Substitutions in an antibody Fv against a molybdopterin synthase sulfur carrier subunit

The target was the molybdopterin synthase sulfur carrier subunit from Verrucomicrobiota: MKLRVLFFSVLRDITGTDEISVEVPAGATMGELLAQVEARWPKIAEWQGSLLLALDQTYVKRDEPLHDGGEVAIMPPVQGG

The starting Fv, numbered sequentially along each chain, was: VH: QVQLQESGPGLVKPSETLSLTCTVSGFSVSSYYLHWVRQAPGKGLEWLGVILLRGKTNYNTPFTSRLTISVDTSKNQFSLKLSSVTAADTAVYYCARSSMWALYHWGQGTLVTVSS VL: EIVLTQSPDFQSVTPKEKVTITCRASQSVIFMLHWYQQKPDQSPKLLIKHASELVSGIPSRFSGSGSGTDFTLTINSLEAEDAATYYCQQSFQFPWTFGQGTKLEIK

Folding the sequences together gives this model.
């Protein structure tokens, strides 16, 4: 299944893009998708579980099941300036 | 080019249902999040709600019982229905598409007046 | 629900002056704060997204700053065409909300 993955803030600087398409096996979770992203861009793994994750603009945890054509947003938890 | 255009009756009677259609071009309604925003005359912008992928909706709190947002993929349109209207629902209604969680593309707006 | 409060509600300004408009959120929206310009009889136009990112095609005299709860829109050298109402808007959580608006007039 294919997901649209959006990068915000400094994550966009790491990836060089606002958006990618990611293909994952049927039944994959958010955590499994994030693992693929972190393998491609190891600097993203430096957030060590503090990233904000959303599926279809709903904040979710890593165990959330994905669906074909879903939108995944990955955001750093930046506070203040 | 991404374009959105509102259409529907400009006059609706109190207690009836306000019904608007947004016709879009340059993208498929099934691929993006689509919003309705309104503005009462001389007042600020009020976010009404969004329809997400797979038809999930989020409505602003005052409208949860009266508002329906839906998509017609075959016509590349999405719509707003607001039931039991009063004069307080008189406003310019905008359809919009979000990109990167911001309202990047807007229709031109259509005035709907609720009056006897 | 996140309330956005803008200041001032209204400002009469002279061309070429620096103008600042503030937006305060009732709770943190991180960087999910956007600025729109609305001229009379027109739909809103996105100027700044994600607190500080200038939208393509928007003049560089516009800039945004802030994060968390306190945000500022700046017009560094006001032009007559900048007379409009300006809105902040958050998309950090549903429901999405707008500030009450700031009207700028020339003179």

Every structure and outcome here reflects a computed prediction of the interface, not a laboratory measurement.

The first variant carried heavy-chain W101M, in CDR-H3. Trp101 lay against target Phe8, Ala54, Ala73 and Met75, all on strands, and the loop residues Gln57 and Tyr59. For predicted binding, W101M was very harmful relative to the reference, the best design so far and at this point the starting Fv. Methionine could not be placed with confidence, but a slim, flexible chain probably could not cover the surface that the broad indole ring had.

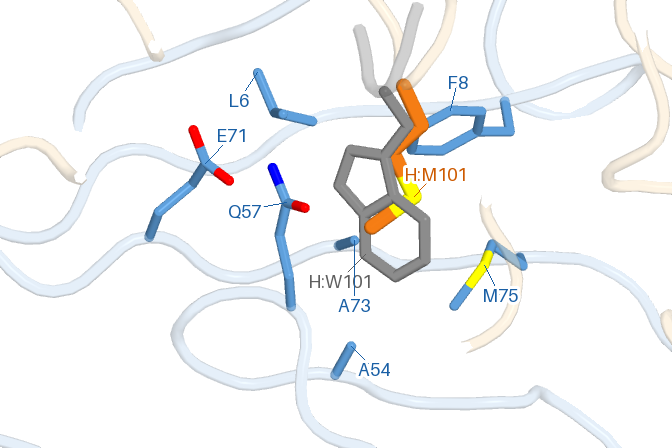
Heavy-chain W101M, with the old side chain in gray, the new one in orange, and target residues including Phe8, Ala54 and Met75 in blue. These views use one predicted model apiece and draw its polar contacts as dashes; the description keeps to bonds found in a majority of the models.

Light-chain S28R replaced a CDR-L1 serine that had no consistent contact with the target. Here the substitution kept predicted binding about steady, and it was not carried forward. Arg28 formed a hydrogen bond to the backbone of target Pro77. Such a peripheral bond may only just repay the cost of immobilizing a long side chain.

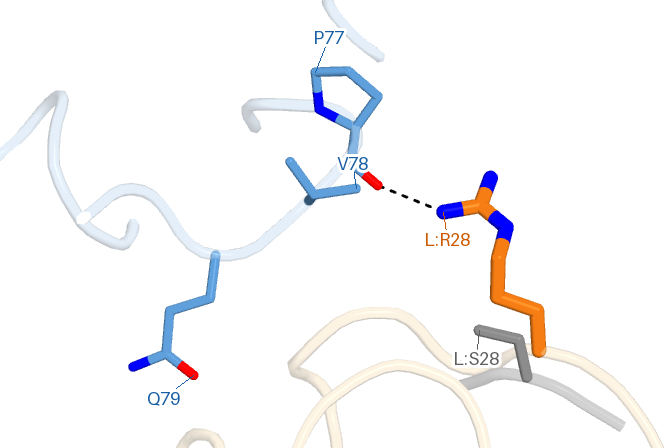
Light-chain S28R with target Pro77, Val78 and Gln79.

Heavy-chain W101R put a charged residue in place of the tryptophan covering target Phe8, Met75 and their neighbors. This variant's affinity was estimated to be far lower than that of the reference. Arg101 still touched those two residues and hydrogen-bonded to target Tyr59, but lost Ala54, Gln57 and Ala73. Its charge was probably a poor match for this largely nonpolar patch.

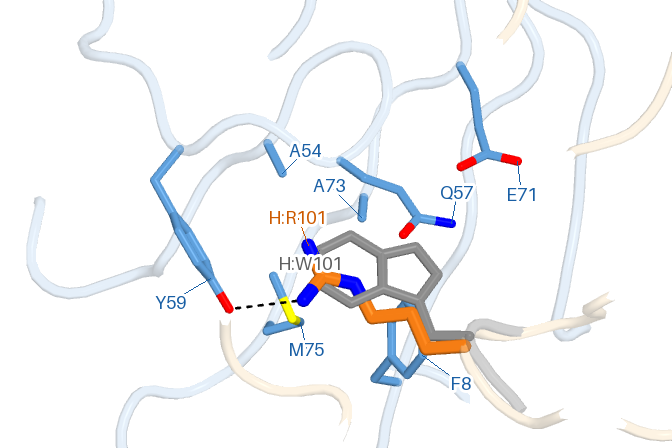
Heavy-chain W101R with target Phe8, Tyr59 and Met75.

The binder was next altered by light-chain M32L, at a CDR-L1 methionine that touched target Phe8 and Met75. Its modelled grip tightened, and this variant became the reference. Leu32 touched only target Phe8, so added contacts did not explain the gain. Leucine has fewer rotatable bonds than methionine and may have settled against the ring at a lower entropic cost.

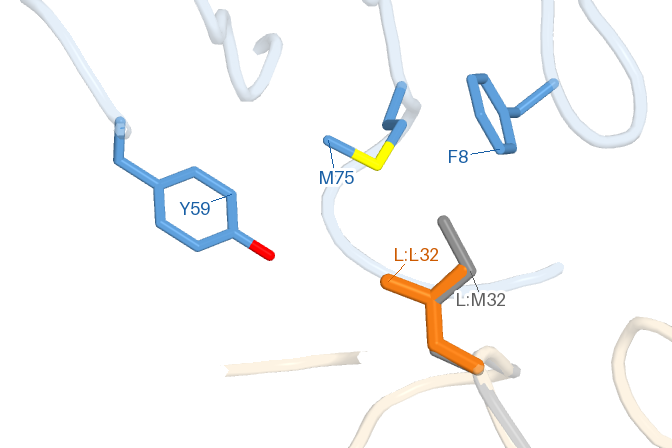
Light-chain M32L with target Phe8, Tyr59 and Met75.

Light-chain L32P then exchanged that leucine, resting on target Phe8, for proline. The variant was predicted to associate far less readily than the reference, so leucine stayed. Pro32 touched target Met75 instead of Phe8, and heavy-chain Tyr33 no longer packed against target Asp56. Proline restricts the backbone and lacks an amide hydrogen, so it may have distorted the loop as well as leaving the target's ring less covered.

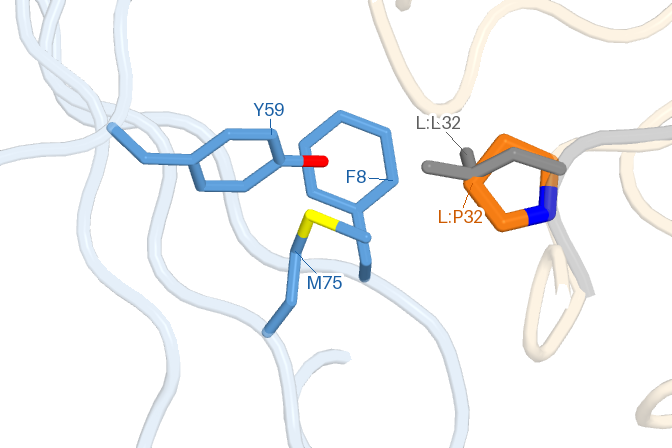
Light-chain L32P with target Phe8, Tyr59 and Met75.

Heavy-chain W101R was tried on the M32L background, where Trp101 held its earlier contacts and also hydrogen-bonded to target Glu71. The takeaway was that predicted binding deteriorated. Arg101 managed only contact with target Phe8 and a hydrogen bond to Tyr59. Heavy-chain Tyr33 also lost its hydrogen bond to target Asp56, and heavy-chain Met100 its contact with target Asp18, suggesting that the disturbance spread beyond the substituted site.

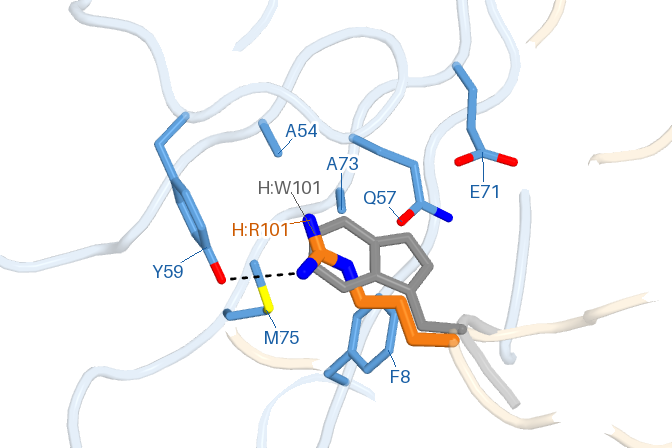
Heavy-chain W101R with target Phe8, Tyr59 and Glu71.

Heavy-chain S98T added a methyl group to a CDR-H3 serine that only grazed target Gln57. For predicted binding, S98T was beneficial, and it joined M32L in the reference. Thr98 itself still only grazed that glutamine, but contacts appeared elsewhere: heavy-chain Tyr32 with target Arg4, heavy-chain Leu53 with target Asp56, and light-chain Trp96 with target Gln57. The beta-branched threonine may have steadied CDR-H3 and helped the surrounding loops to seat.

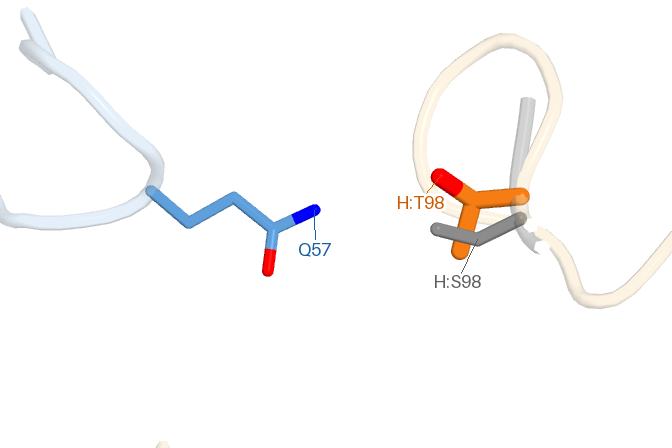
Heavy-chain S98T with target Gln57.

Heavy-chain R54K shortened a positively charged CDR-H2 side chain that leaned on target His67. Here the substitution left computed binding essentially level, and arginine stayed. Lys54 made the same contact, while hydrogen bonds shifted elsewhere. The heavy-chain Ser31 backbone gained one to target Arg4, heavy-chain His35 gained one to target Gln57, and heavy-chain Tyr33 switched from the side chain of target Glu71 to its backbone. Either long, basic residue apparently served.

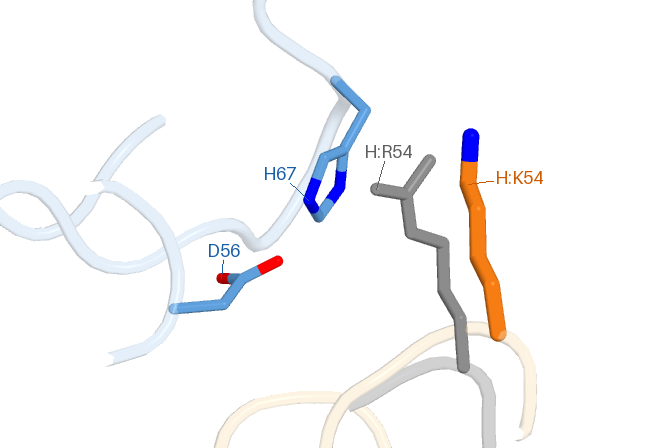
Heavy-chain R54K with target Asp56 and His67.

Heavy-chain Y32F removed the hydroxyl from a CDR-H1 tyrosine lying against target Arg4. The variant's affinity was estimated to be close to that of the reference, which was retained. Phe32 lay against the same arginine, suggesting that the ring supplied the contact and the hydroxyl added little.

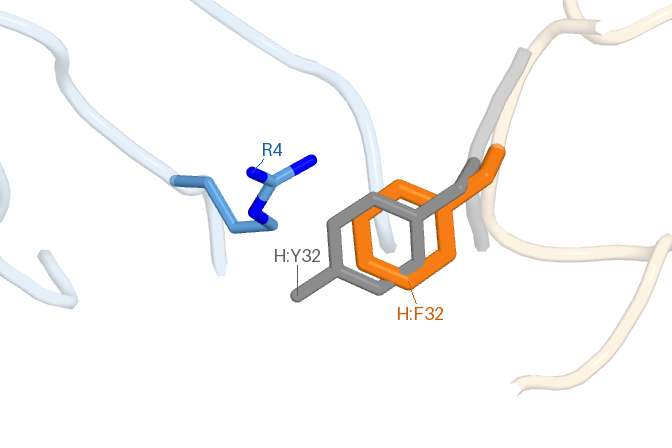
Heavy-chain Y32F with target Arg4.

The binder, now carrying M32L and S98T, was altered by heavy-chain W101M, removing the indole that spanned the target's Phe8 patch and bonded to its Glu71. The modelled grip loosened greatly. Met101 reached only target Phe8, and a new hydrogen bond from heavy-chain Thr98 to target Gln57 did not compensate. Being hydrophobic was apparently not enough without tryptophan's size and shape.

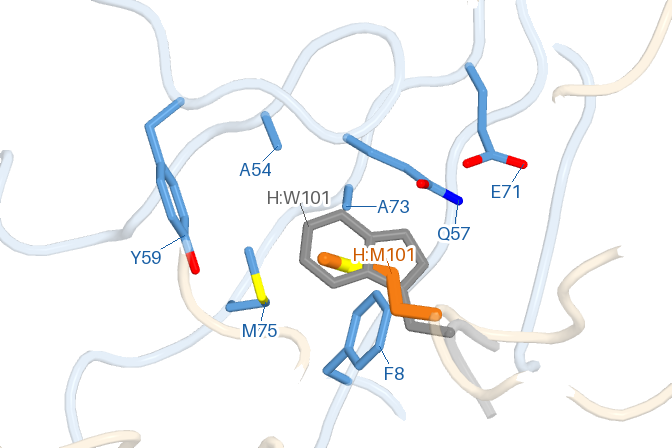
Heavy-chain W101M with target Phe8, Gln57 and Glu71.

Light-chain F31I replaced a CDR-L1 ring that nestled among target Phe8, Ser9, Met75 and Pro76. This variant was expected to associate less readily than the reference. Ile31 found no lasting contact with the target, and heavy-chain Tyr33 lost its hydrogen bond to target Glu71. The shorter, branched side chain probably lacked the reach and flat face of phenylalanine.

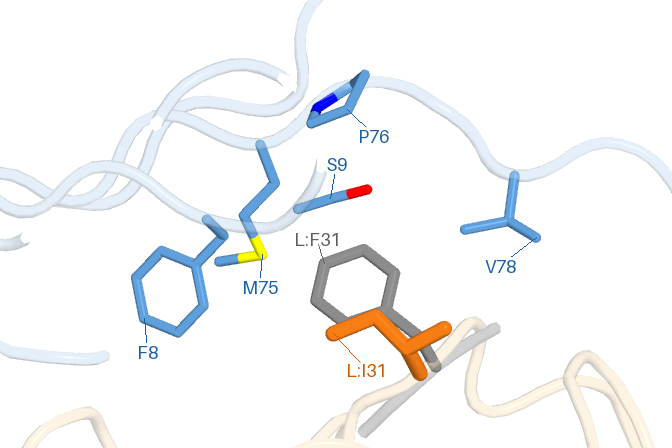
Light-chain F31I with target Phe8, Ser9, Met75 and Pro76.

Light-chain F31D put a small acidic residue in place of the same ring beside target Phe8 and Pro76. The upshot was that predicted binding deteriorated. Asp31 touched target Ser9 and formed a salt bridge with Arg12, on a target helix. Light-chain His50 also bonded to that arginine, and light-chain Ile30 reached target Met75. However, light-chain Glu53 came close to the like-charged target Asp18, and heavy-chain Tyr32 lost target Arg4. The new interactions probably could not offset the lost aromatic packing and the added repulsion.

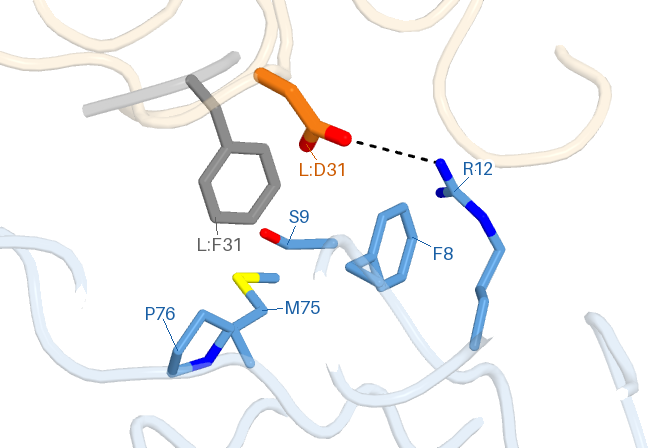
Light-chain F31D with target Phe8, Ser9 and Arg12.

Heavy-chain W101R was then made with Thr98 present, again replacing the ring that stretched from target Phe8 to Tyr59 and Glu71. For predicted binding, it was very harmful. Arg101 retained only target Phe8, although heavy-chain Thr98 gained a hydrogen bond to target Gln57. As with methionine, that bond seemed a poor exchange for broad nonpolar contact.

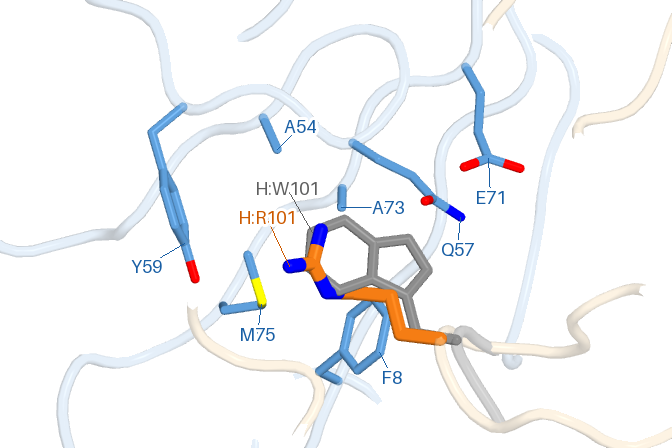
Heavy-chain W101R with target Phe8, Ala54, Gln57 and Ala73.

Light-chain F92Y added a hydroxyl to a CDR-L3 residue that rested against target Tyr59 and hydrogen-bonded to it through its own backbone. Here the substitution kept modelled binding about steady, and phenylalanine stayed. Tyr92 preserved both interactions, presumably because the ring and backbone that made them were unchanged.

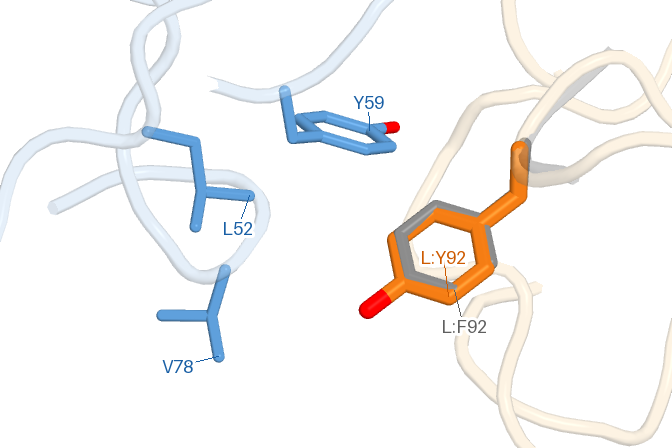
Light-chain F92Y with target Leu52, Tyr59 and Val78.

Light-chain F94M replaced another CDR-L3 ring, this one in contact with target Gln57. The variant's affinity was estimated to be near that of the reference, and it was not adopted. Met94 only brushed the glutamine, while heavy-chain His35 and Thr98 gained hydrogen bonds to it. Either the ring had contributed little or those bonds made up for its loss.

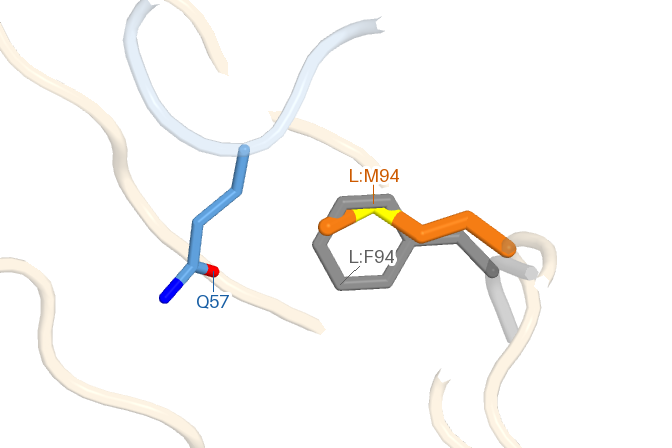
Light-chain F94M with target Gln57.

The binder was altered by light-chain F31Q, which put a neutral amide where the ring had met target Phe8, Ser9, Met75 and Pro76. Its predicted grip loosened. Gln31 left all of these and touched target Gln79 instead. Taken with isoleucine and aspartate, this suggested that the site favored an aromatic ring over aliphatic, acidic or polar replacements.

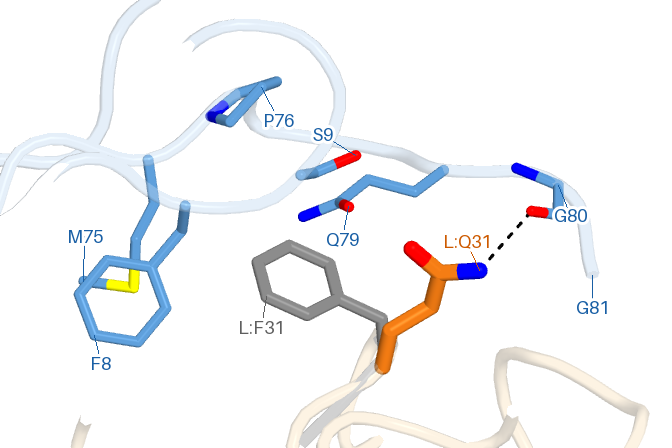
Light-chain F31Q with target Phe8, Met75, Pro76 and Gln79.

Heavy-chain Y33S cut back a CDR-H1 tyrosine that pressed against target Asp56, Gln57 and Glu71 and hydrogen-bonded to both acids. The variant was predicted to associate more readily than the reference, and it took its place. Ser33 made only glancing contact with target Asp56 and Gln57. However, heavy-chain Arg54 now formed a salt bridge with target Asp56, and heavy-chain Thr98 a hydrogen bond with target Gln57. Despite its own contacts, the bulky tyrosine may have kept its neighbors from better interactions with this polar loop.

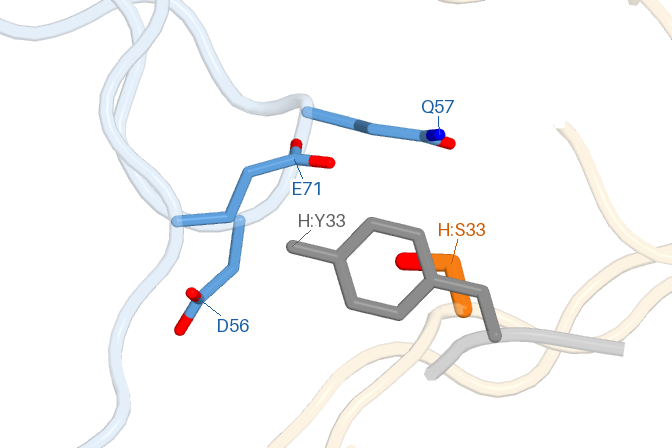
Heavy-chain Y33S with target Asp56, Gln57 and Glu71.

The best design overall combined light-chain M32L with heavy-chain S98T and Y33S. It was predicted to bind far better than the starting Fv, with a confidently modelled interface. Its sequence was: VH: QVQLQESGPGLVKPSETLSLTCTVSGFSVSSYSLHWVRQAPGKGLEWLGVILLRGKTNYNTPFTSRLTISVDTSKNQFSLKLSSVTAADTAVYYCARTSMWALYHWGQGTLVTVSS VL: EIVLTQSPDFQSVTPKEKVTITCRASQSVIFLLHWYQQKPDQSPKLLIKHASELVSGIPSRFSGSGSGTDFTLTINSLEAEDAATYYCQQSFQFPWTFGQGTKLEIK

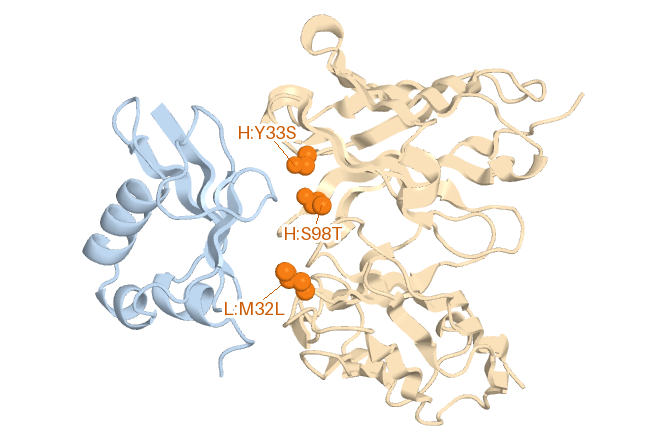
The whole final complex, with the target in pale blue, the binder in pale orange, and light-chain Leu32 and heavy-chain Ser33 and Thr98 as orange spheres.

Above all, the predictions favored aromatic cover for the target's nonpolar surface around Phe8 and Met75. Heavy-chain Trp101 was the most sensitive position tested, and light-chain Phe31 also outperformed every replacement. Beside them, light-chain position 32 favored leucine over methionine. Heavy-chain Met100 and light-chain His50 also touched target Phe8, and light-chain Glu53 paired with target Arg12, although these positions were never varied.

At the target's polar Asp56 and Gln57 loop, the predictions favored a small serine at heavy-chain position 33 and threonine at 98, an arrangement in which heavy-chain Arg54 reached the aspartate. They accepted either phenylalanine or tyrosine at heavy-chain position 32 and light-chain position 92, and were indifferent to the substitutions tried at light-chain positions 28 and 94. They argued against proline at light-chain position 32 and against trading either central aromatic ring for a smaller, more flexible or charged side chain, even when the trade brought a new hydrogen bond or salt bridge.